# Reading a minibinder's interface with nucleoside 2-deoxyribosyltransferase

The target is nucleoside 2-deoxyribosyltransferase from the Microgenomates group.

Target sequence: MNREKEVSCVISGSFGKFKPEIDRAIDNFRDLGVTVLAPGKGWLYIPPQRQYSRSAFFRPLHSEVGRTIKQIEDEFLDAIRNSDFLYVVNPDGFIGQTVGMEIGFAVACDKPVYSQKQIPVGLEFDPVWAEIVTSIKPLAPEEIVRQIAERKLSKL

Starting minibinder: DDEEDVAELEALLAALEEADNSGAAANFSPMLRVVLKFTMQFIRNYLKWWRNRDRDDEDDDERYRFRRFAHLLIRLAREILEKMRKQQ

Backbone model:
């Protein structure tokens, strides 16, 4: 197996709000032969006393037991640095500040960013993001994989 | 440790501002320059929030969210500074 030609990605989005859509994206990319470096299967644990809290979103997953918040975040960001692209699951088009920072990290690492839906210009919190979000185009997963595979071959 | 993260963010913000003012980002792509600007703005907003927070009303959910947010900003700021260093 030639690892230099294997495609990998990270999937970002509102993990608490769009878990089914994120799970579907993980399966879809895996079906296309893409290694999803993050998130892992079973990535969300919601404690019963906090199941309506946004911060329950950040509780350790089964695979994250025994890790600090910083270790969990470092692993996610390291996955972005080691991936071929970042895919944003945004069924309603919008992104939050955390996803915006993950996009910024991907840009700083020279990683292409794609989204499920066009992200609207004039983000709810900060219109300065307009230049970033207008450069992120929605593409079907099959087309993303084709474009990324072509980019990797052209760099050899 | 929240106080350590805040101190790191203050140092990183100062470093980003110094580098921006000195022209260290001159070779950044337009996209990366926008990332630099909003990173500094997010750090300023976080530090303002931290200084004005009501510690007696803070719950575990809020504390967890802010620790994650602070760490993301630290990692993003460090990546930007490393990119500046490599391009110099």
């Amino acid at each position: 197996m030639n690892r230099e030609k294997e495609v990998s990605c990270v999937i970002s989005g509102s993990f608490g709000k769009f878990k089914p859509e994120i799970d579907r994206a993980i399966d879809n990319f895996r079906d296309l032969g893409v290694t999803v470096l993050a998130p892992g299967k079973g990535w969300l644990y919601i404690p019963p006393q906090r199941q309506y809290s946004r911060s329950a979103f950040f509780r350790p997953l089964h695979s994250e037991v025994g890790r600090t918040i910083k270790q969990i975040e470092d692993e996610f960001l390291d996955a972005i640095r080691n991936s071929d692209f970042l895919y944003v699951v945004n069924p309603d088009g919008f992104i939050g500040q955390t996803v915006g920072m993950e996009i910024g990290f991907a840009v700083a690492c020279d990683k292409p960013v794609y989204s499920q839906k066009q992200i609207p210009v004039g983000l709810e919190f900060d219109p300065v993001w307009a230049e970033i979000v207008t450069s992120i185009k929605p593409l079907a997963p099959e087309e993303i994989v084709r474009q990324i595979a072509e980019r990797k071959l052209s760099k050899l | 440790d929240d106080e350590e993260d805040v101190a790191e963010l203050e140092a990183l913000l100062a470093a980003l501002e110094e580098a921006d003012n000195s022209g260290a980002a001159a070779n950044f792509s337009p996209m990366l320059r926008v990332v630099l600007k909003f990173t500094m703005q997010f750090i300023r907003n976080y530090l303002k929030w931290w200084r004005n927070r009501d510690r007696d009303d803070e719950d575990d959910d809020e504390r967890y969210r802010f620790r994650r947010f602070a760490h993301l900003l630290i990692r993003l700021a460090r990546e930007i500074l490393e990119k500046m260093r490599k391009q110099q």

All structures here, and the effects of every mutation, are computed rather than measured.

## The face of helix 3

After D5K/L73F/L76F/E79Q, does the binder hold the target more or less tightly? Much less, the prediction says. Lys5 loses the salt bridge Asp5 makes with the target's Lys70, and Gln79 reduces Glu79's salt bridge with the target's Arg81 to a hydrogen bond. Phe73 still touches the target's Met101 and Phe76 additionally reaches its Trp129, but the pose shifts. Lost charge pairs and added bulk are both plausible causes. The starting design remains the template, the best so far, on which each variant is built.

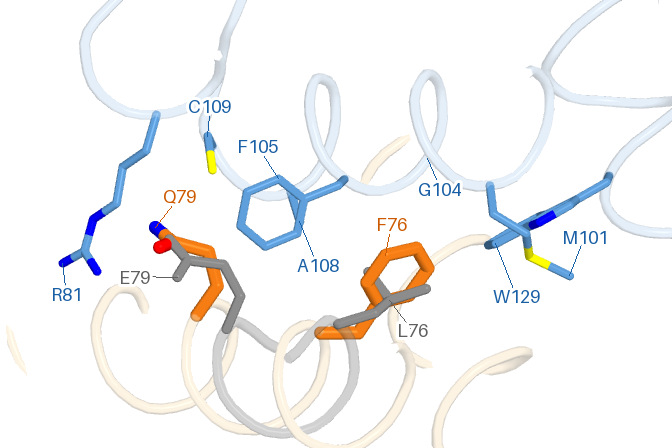
E79Q and L76F near the target's Arg81, Phe105 and Trp129, with old side chains gray, new ones orange and target residues blue. The close-ups each come from a single predicted structure, whose polar contacts are dashed; the text goes by what most predictions agree on, which may be fewer bonds.

Before Q41F/D60E/F69Y/L72A goes on an order sheet, does it hurt binding? Yes, predicted binding suffers. Leu72 lies against the target's Glu73, Leu77, Thr98 and Met101, while little Ala72 keeps only Glu73 and Met101, probably leaving space unfilled. Glu60 loses its predecessor's contact with the target's Arg50. Tyr69 preserves the old contacts, and Phe41 adds one with the target's Asp126.

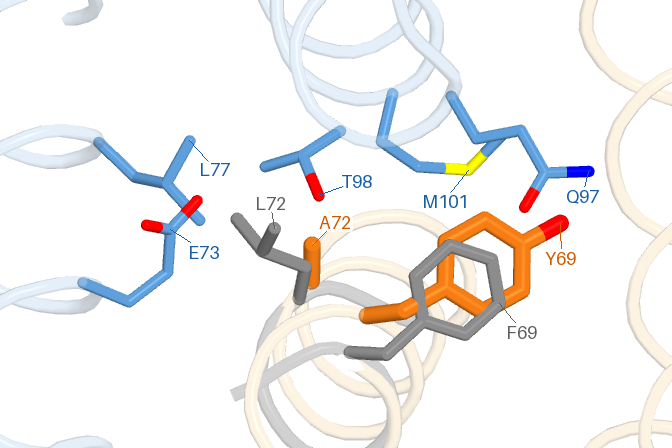
L72A and F69Y beside the target's Leu77, Gln97, Thr98 and Met101.

Put plainly, does H71F/L72N help or harm? It harms, in the model. Phe71 rests on the target's Lys70, Glu73 and Asp74 as His71 does, but its ring cannot hydrogen-bond to Asp74. Asn72 retains only the target's Met101, and a polar amide seems a poor partner for that greasy side chain.

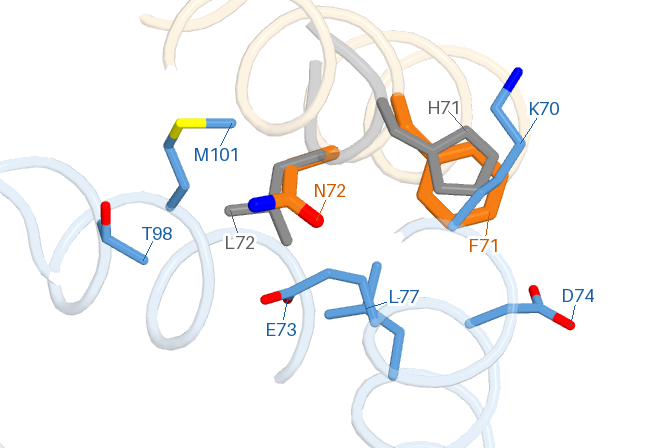
L72N and H71F with the target's Lys70, Glu73, Asp74 and Met101.

Is the grip stronger or weaker with M31D/R68N/L72I/R75F? Far weaker, by prediction. Asn68 forfeits Arg68's salt bridges to the target's Glu73 and Glu102, and Phe75 forfeits Arg75's to Asp74 and Asp78. This acidic stretch likely favors positive partners. Asp31 only grazes the target's Val107 and Ile132, where Met31 nestles, and Ile72 keeps just the target's Met101.

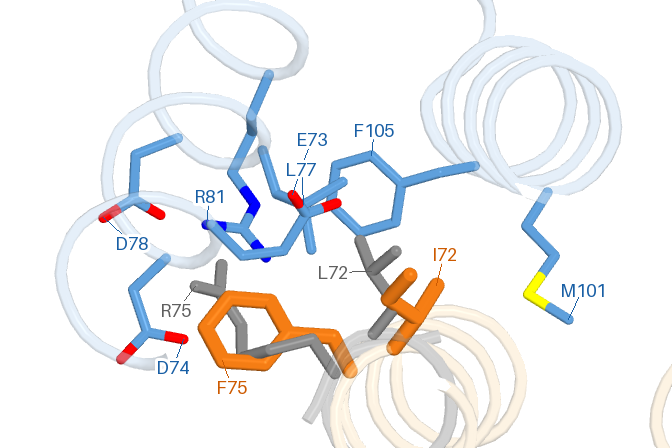
R75F and L72I near the target's Asp74, Leu77, Asp78 and Met101.

Would V35E/D60N/L72E/E79Y cost the binder anything? A great deal, it is predicted, and no reliable pose emerges. In the template, Val35 sits on the target's Gly104 and Val107, and Leu72 on a partly hydrophobic patch beside its Glu73. Glutamates there would probably bury charge, and Tyr79 cannot form a salt bridge, but there are no trustworthy new contacts to check.

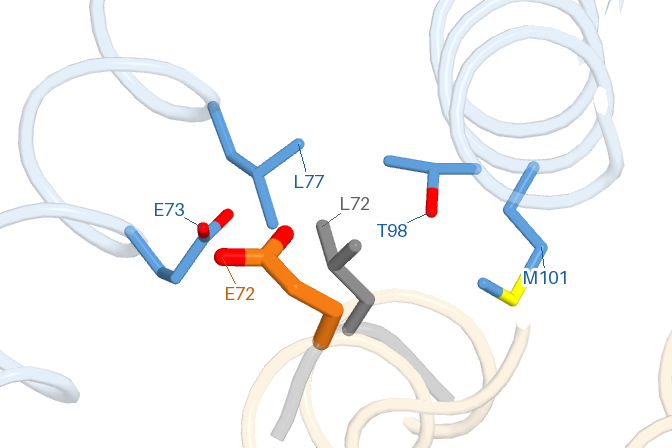
L72E, laid onto the earlier design's pose, among the target's Glu73, Leu77, Thr98 and Met101.

## Around the target's Phe105 and Ala108

Does L32G/E79L help or harm? It does heavy harm to predicted binding. Gly32 has no side chain to replace Leu32 against the target's Ala108, and glycine tends to loosen helices. Leu79 still touches the target's Phe105 and Ala108 but gives up Cys109 and the Arg81 salt bridge, suggesting that greasiness alone is not enough here.

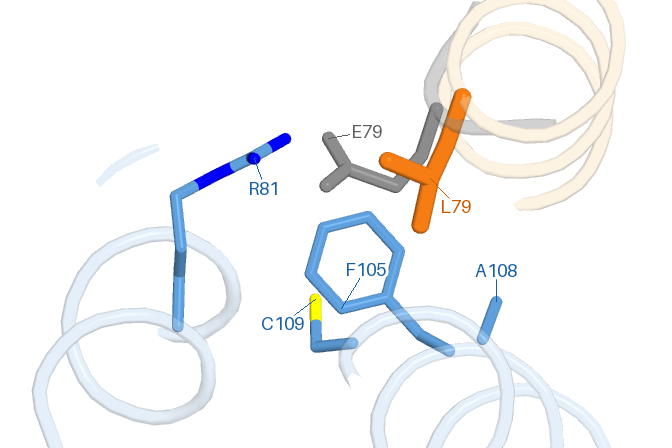
E79L beside the target's Arg81, Phe105, Ala108 and Cys109.

Does D5E/L76Q bind more or less avidly? Less avidly, the model suggests. Glu5 preserves the salt bridge to the target's Lys70, which makes position 76 the likelier culprit. Leu76 covers the target's Met101, Gly104 and Phe105. Gln76 loses Met101 and gains a hydrogen bond to Phe105's backbone, apparently a poor trade on a nonpolar surface.

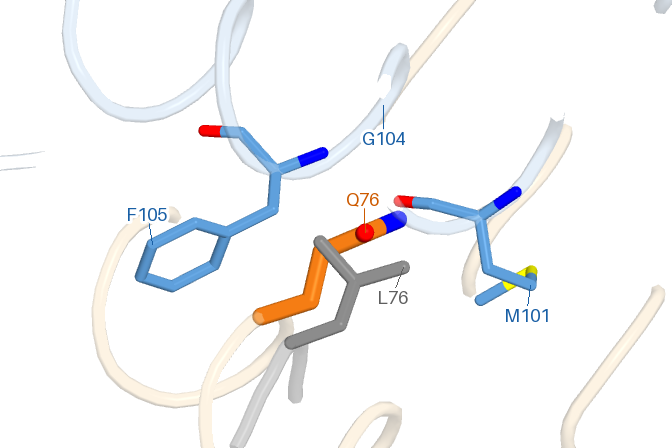
L76Q against the target's Met101, Gly104 and Phe105.

Is there a penalty for P30S/E79S? Yes, a large predicted one. Pro30 only brushes the target's Glu131, so Ser30 gives up little contact, though it could alter the binder's backbone. Short, neutral Ser79 keeps the target's Phe105 but loses Arg81, Ala108 and Cys109. Glutamate's reach and charge may both matter.

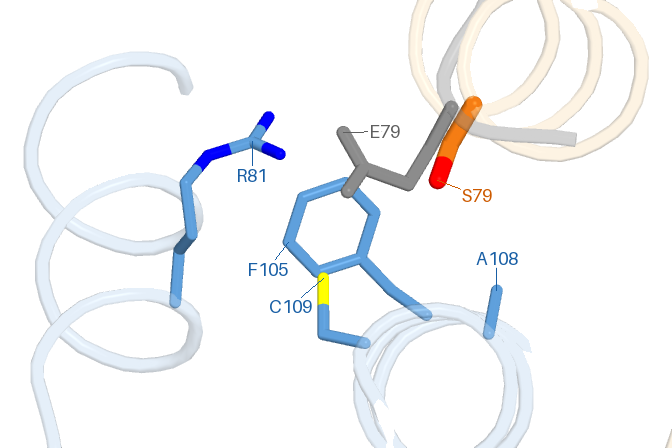
E79S with the target's Arg81, Phe105, Ala108 and Cys109.

## Helix 2 and its neighbors on helix 3

What does V34F/F69H do, help or harm? It helps, according to the prediction. Phe34 keeps Val34's contacts with the target's Glu131 and Ile132 and extends to Val128, plausibly covering more hydrophobic surface. His69 stays on the target's Met101 and trades Phe69's contact with Gln97 for a hydrogen bond to Thr98. Either could supply the gain. The binder's Asp61 lets go of the target's Ser55, so that contact looks dispensable. Both mutations enter the template.

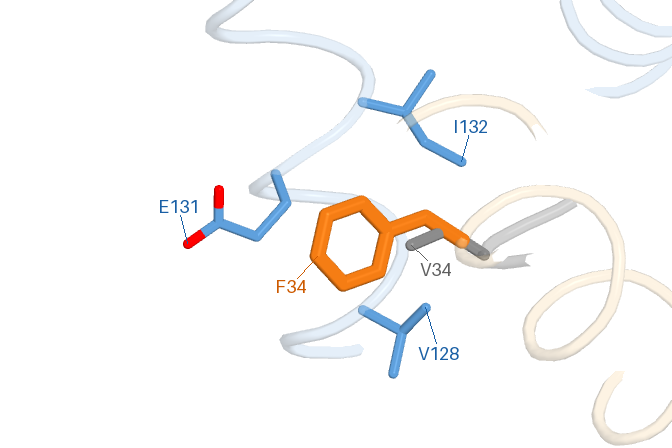
V34F beside the target's Val128, Glu131 and Ile132.

With F34W/K37V/F42P/I80D, is binding tighter or looser? Far looser in the model, which finds no dependable pose. The template's Phe34 and Lys37 both touch the target's Val128, Phe42 lies on its Gln97 and Met101, and Ile80 skims its Ala108. Pro42 removes an aromatic contact and may break helix 2, while Asp80 replaces a nonpolar residue with a charge. Trp34 and Val37 cannot be judged separately.

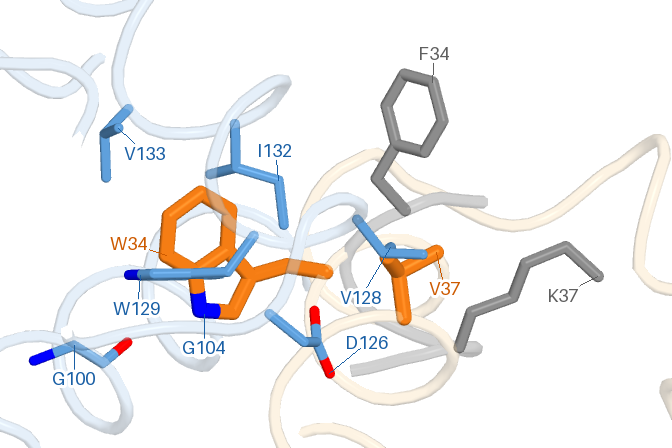
F34W and K37V, laid onto the earlier design's pose, near the target's Val128, Trp129 and Ile132.

Would ordering D61E/L76F mean giving up affinity? Yes, a lot of predicted affinity, and the model cannot place the binder with confidence. Asp61 has no stable target contact in this template, whereas Leu76 sits on the target's Gly104 and Phe105. Both variants carrying Phe76 fare badly, hinting that the ring is too bulky, though neither tests it alone.

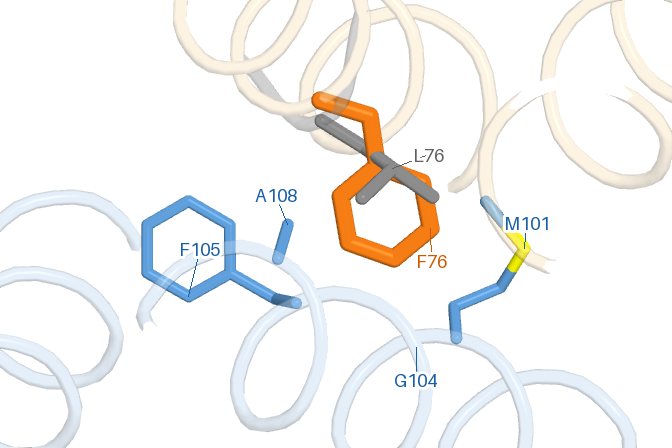
L76F by the target's Met101, Gly104, Phe105 and Ala108.

## Helix 3 along the target's Glu73 and Asp74

Is F34L/R68L/L73N/K83E a help or a hindrance? A hindrance to computed binding. Leu34 touches the same target residues as Phe34. Leu68 stays against the target's Ile69 and Glu73 but cannot pair with Glu73's charge, and Asn73 scarcely reaches the target's Met101, which Leu73 rests on. Glu83 also drops Lys83's salt bridge to the target's Asp110. The cost may be spread among these losses.

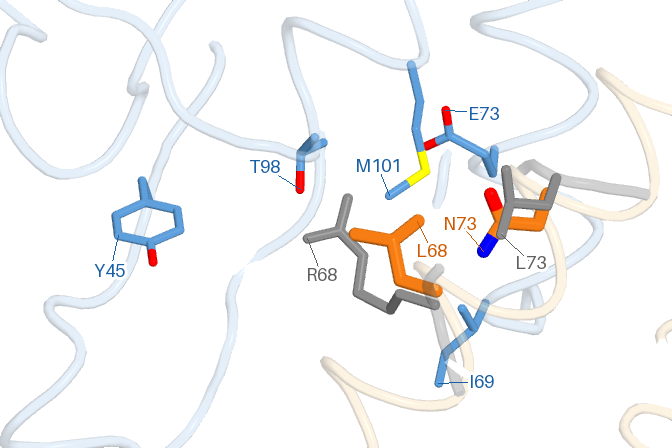
R68L and L73N near the target's Ile69, Glu73 and Met101.

Does affinity rise or fall after L32F/F34Q/L72N/R75A? It is predicted to fall sharply. Ala75 abandons both salt bridges to the target's Asp74 and Asp78, Asn72 again keeps only its Met101, and Phe32 loses its Val107. Gln34 adds a hydrogen bond to the target's Glu131, but the binder's His69 and His71 lose theirs, and Asp5 loses its salt bridge. The disturbance seems to spread beyond the mutated sites.

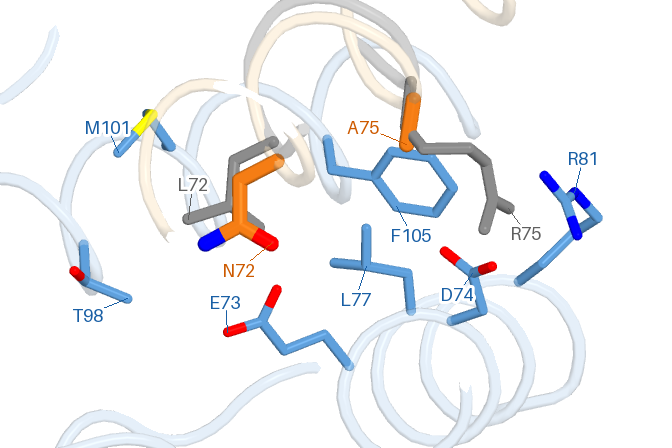
L72N and R75A with the target's Asp74, Leu77 and Met101.

Does R68W/L72H hurt? Yes, predicted binding suffers badly. His72 touches more of the target than Leu72, adding Thr98 and a hydrogen bond to Glu102. Trp68 leans on the target's Phe57 and Glu73 but loses Ile69 and the Glu73 salt bridge. That missing charge, or the cost of burying histidine, may outweigh the extra contacts.

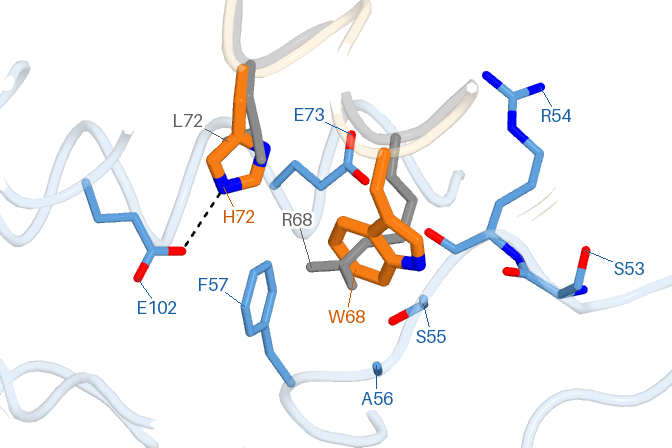
R68W and L72H near the target's Phe57, Glu73 and Glu102.

Plainly, is R67Q/H71W/L72I/K83Q good or bad for binding? Good, the model predicts. Trp71 keeps His71's hydrogen bond to the target's Asp74, which Phe71 cannot make, and sets a broader ring against its Lys70. Gln67 gains contact with the target's Ile69, and Gln83 exchanges the Asp110 salt bridge for a hydrogen bond to the backbone of the target's Ala108. Ile72 loses the target's Leu77 but holds Glu73 and Met101, so isoleucine is evidently tolerable in this company. No single mutation can claim the gain, and all four join the template.

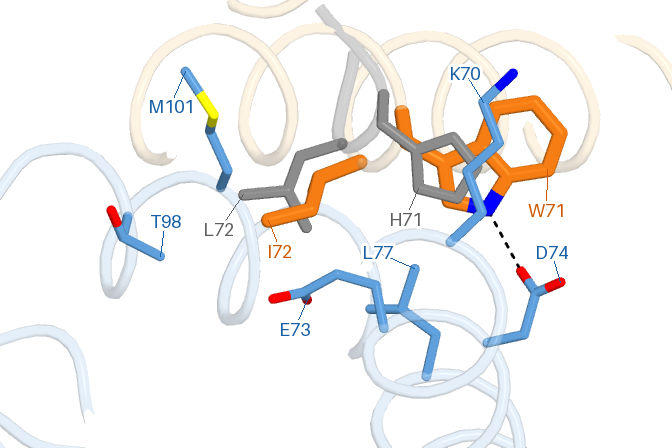
L72I and H71W beside the target's Lys70, Glu73, Asp74 and Met101.

After K37P/D59L/R68Q/E79Y, does the binder cling more or less firmly? Much less firmly, by prediction. Gln68 turns the salt bridge with the target's Glu73 into a hydrogen bond, and Tyr79 keeps the target's Ala108 and Cys109 but loses Arg81. Leu59 gives up only a faint touch on the target's Arg54. Pro37 hardly reaches the target's Val128 and may distort helix 2, where the binder's Met31 and Leu32 also lose contacts.

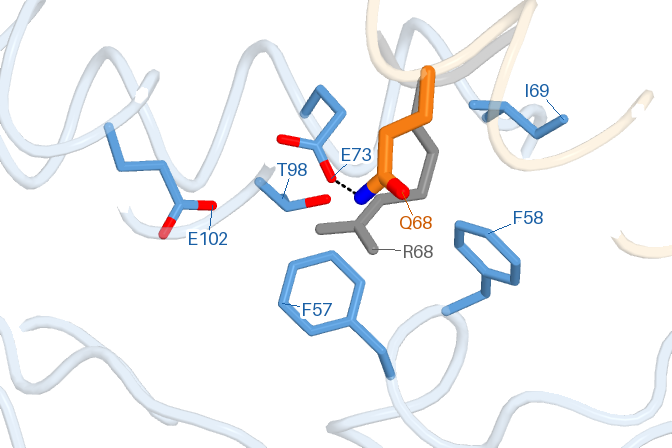
R68Q near the target's Phe57, Ile69 and Glu73.

## The whole interface

The best design carries V34F/R67Q/F69H/H71W/L72I/K83Q. It is predicted to bind far better than the starting design, with a confidently modelled interface.

Final sequence: DDEEDVAELEALLAALEEADNSGAAANFSPMLRFVLKFTMQFIRNYLKWWRNRDRDDEDDDERYRFQRHAWILIRLAREILEQMRKQQ

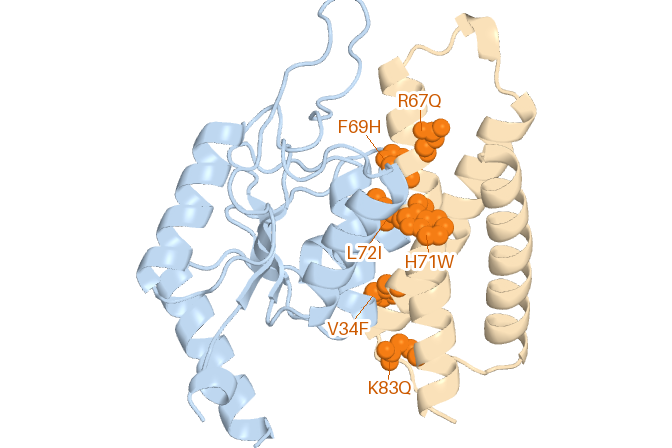
The final complex, with the target pale blue, the binder pale orange and side chains that differ from the start shown as orange spheres.

Since mutations always come in groups, each preference is an inference. The predictions favor a hydrophobic center on the target's Met101, Gly104, Phe105, Val107 and Ile132. The binder covers it with Met31, Val35, Phe38 and Phe42 from helix 2 and Ile72, Leu73 and Leu76 from helix 3, with Leu32 alongside on the target's Ala108. Position 34 accommodates phenylalanine, while 72 and 76 seem to suit medium-sized aliphatic side chains.

Around that center, the predictions favor matched charges: binder Arg68 with target Glu73, binder Arg75 with target Asp74 and Asp78, and binder Glu79 with target Arg81. Every variant replacing one of these three does worse. Rings that can hydrogen-bond, His69 and Trp71, feature in the improved binders, as do glutamines at 67 and 83.

The changes to avoid, on these predictions, are polar or tiny side chains in the hydrophobic center, phenylalanine at 76, new prolines within helix 2, and trading away those three charged residues for extra packing or a hydrogen bond.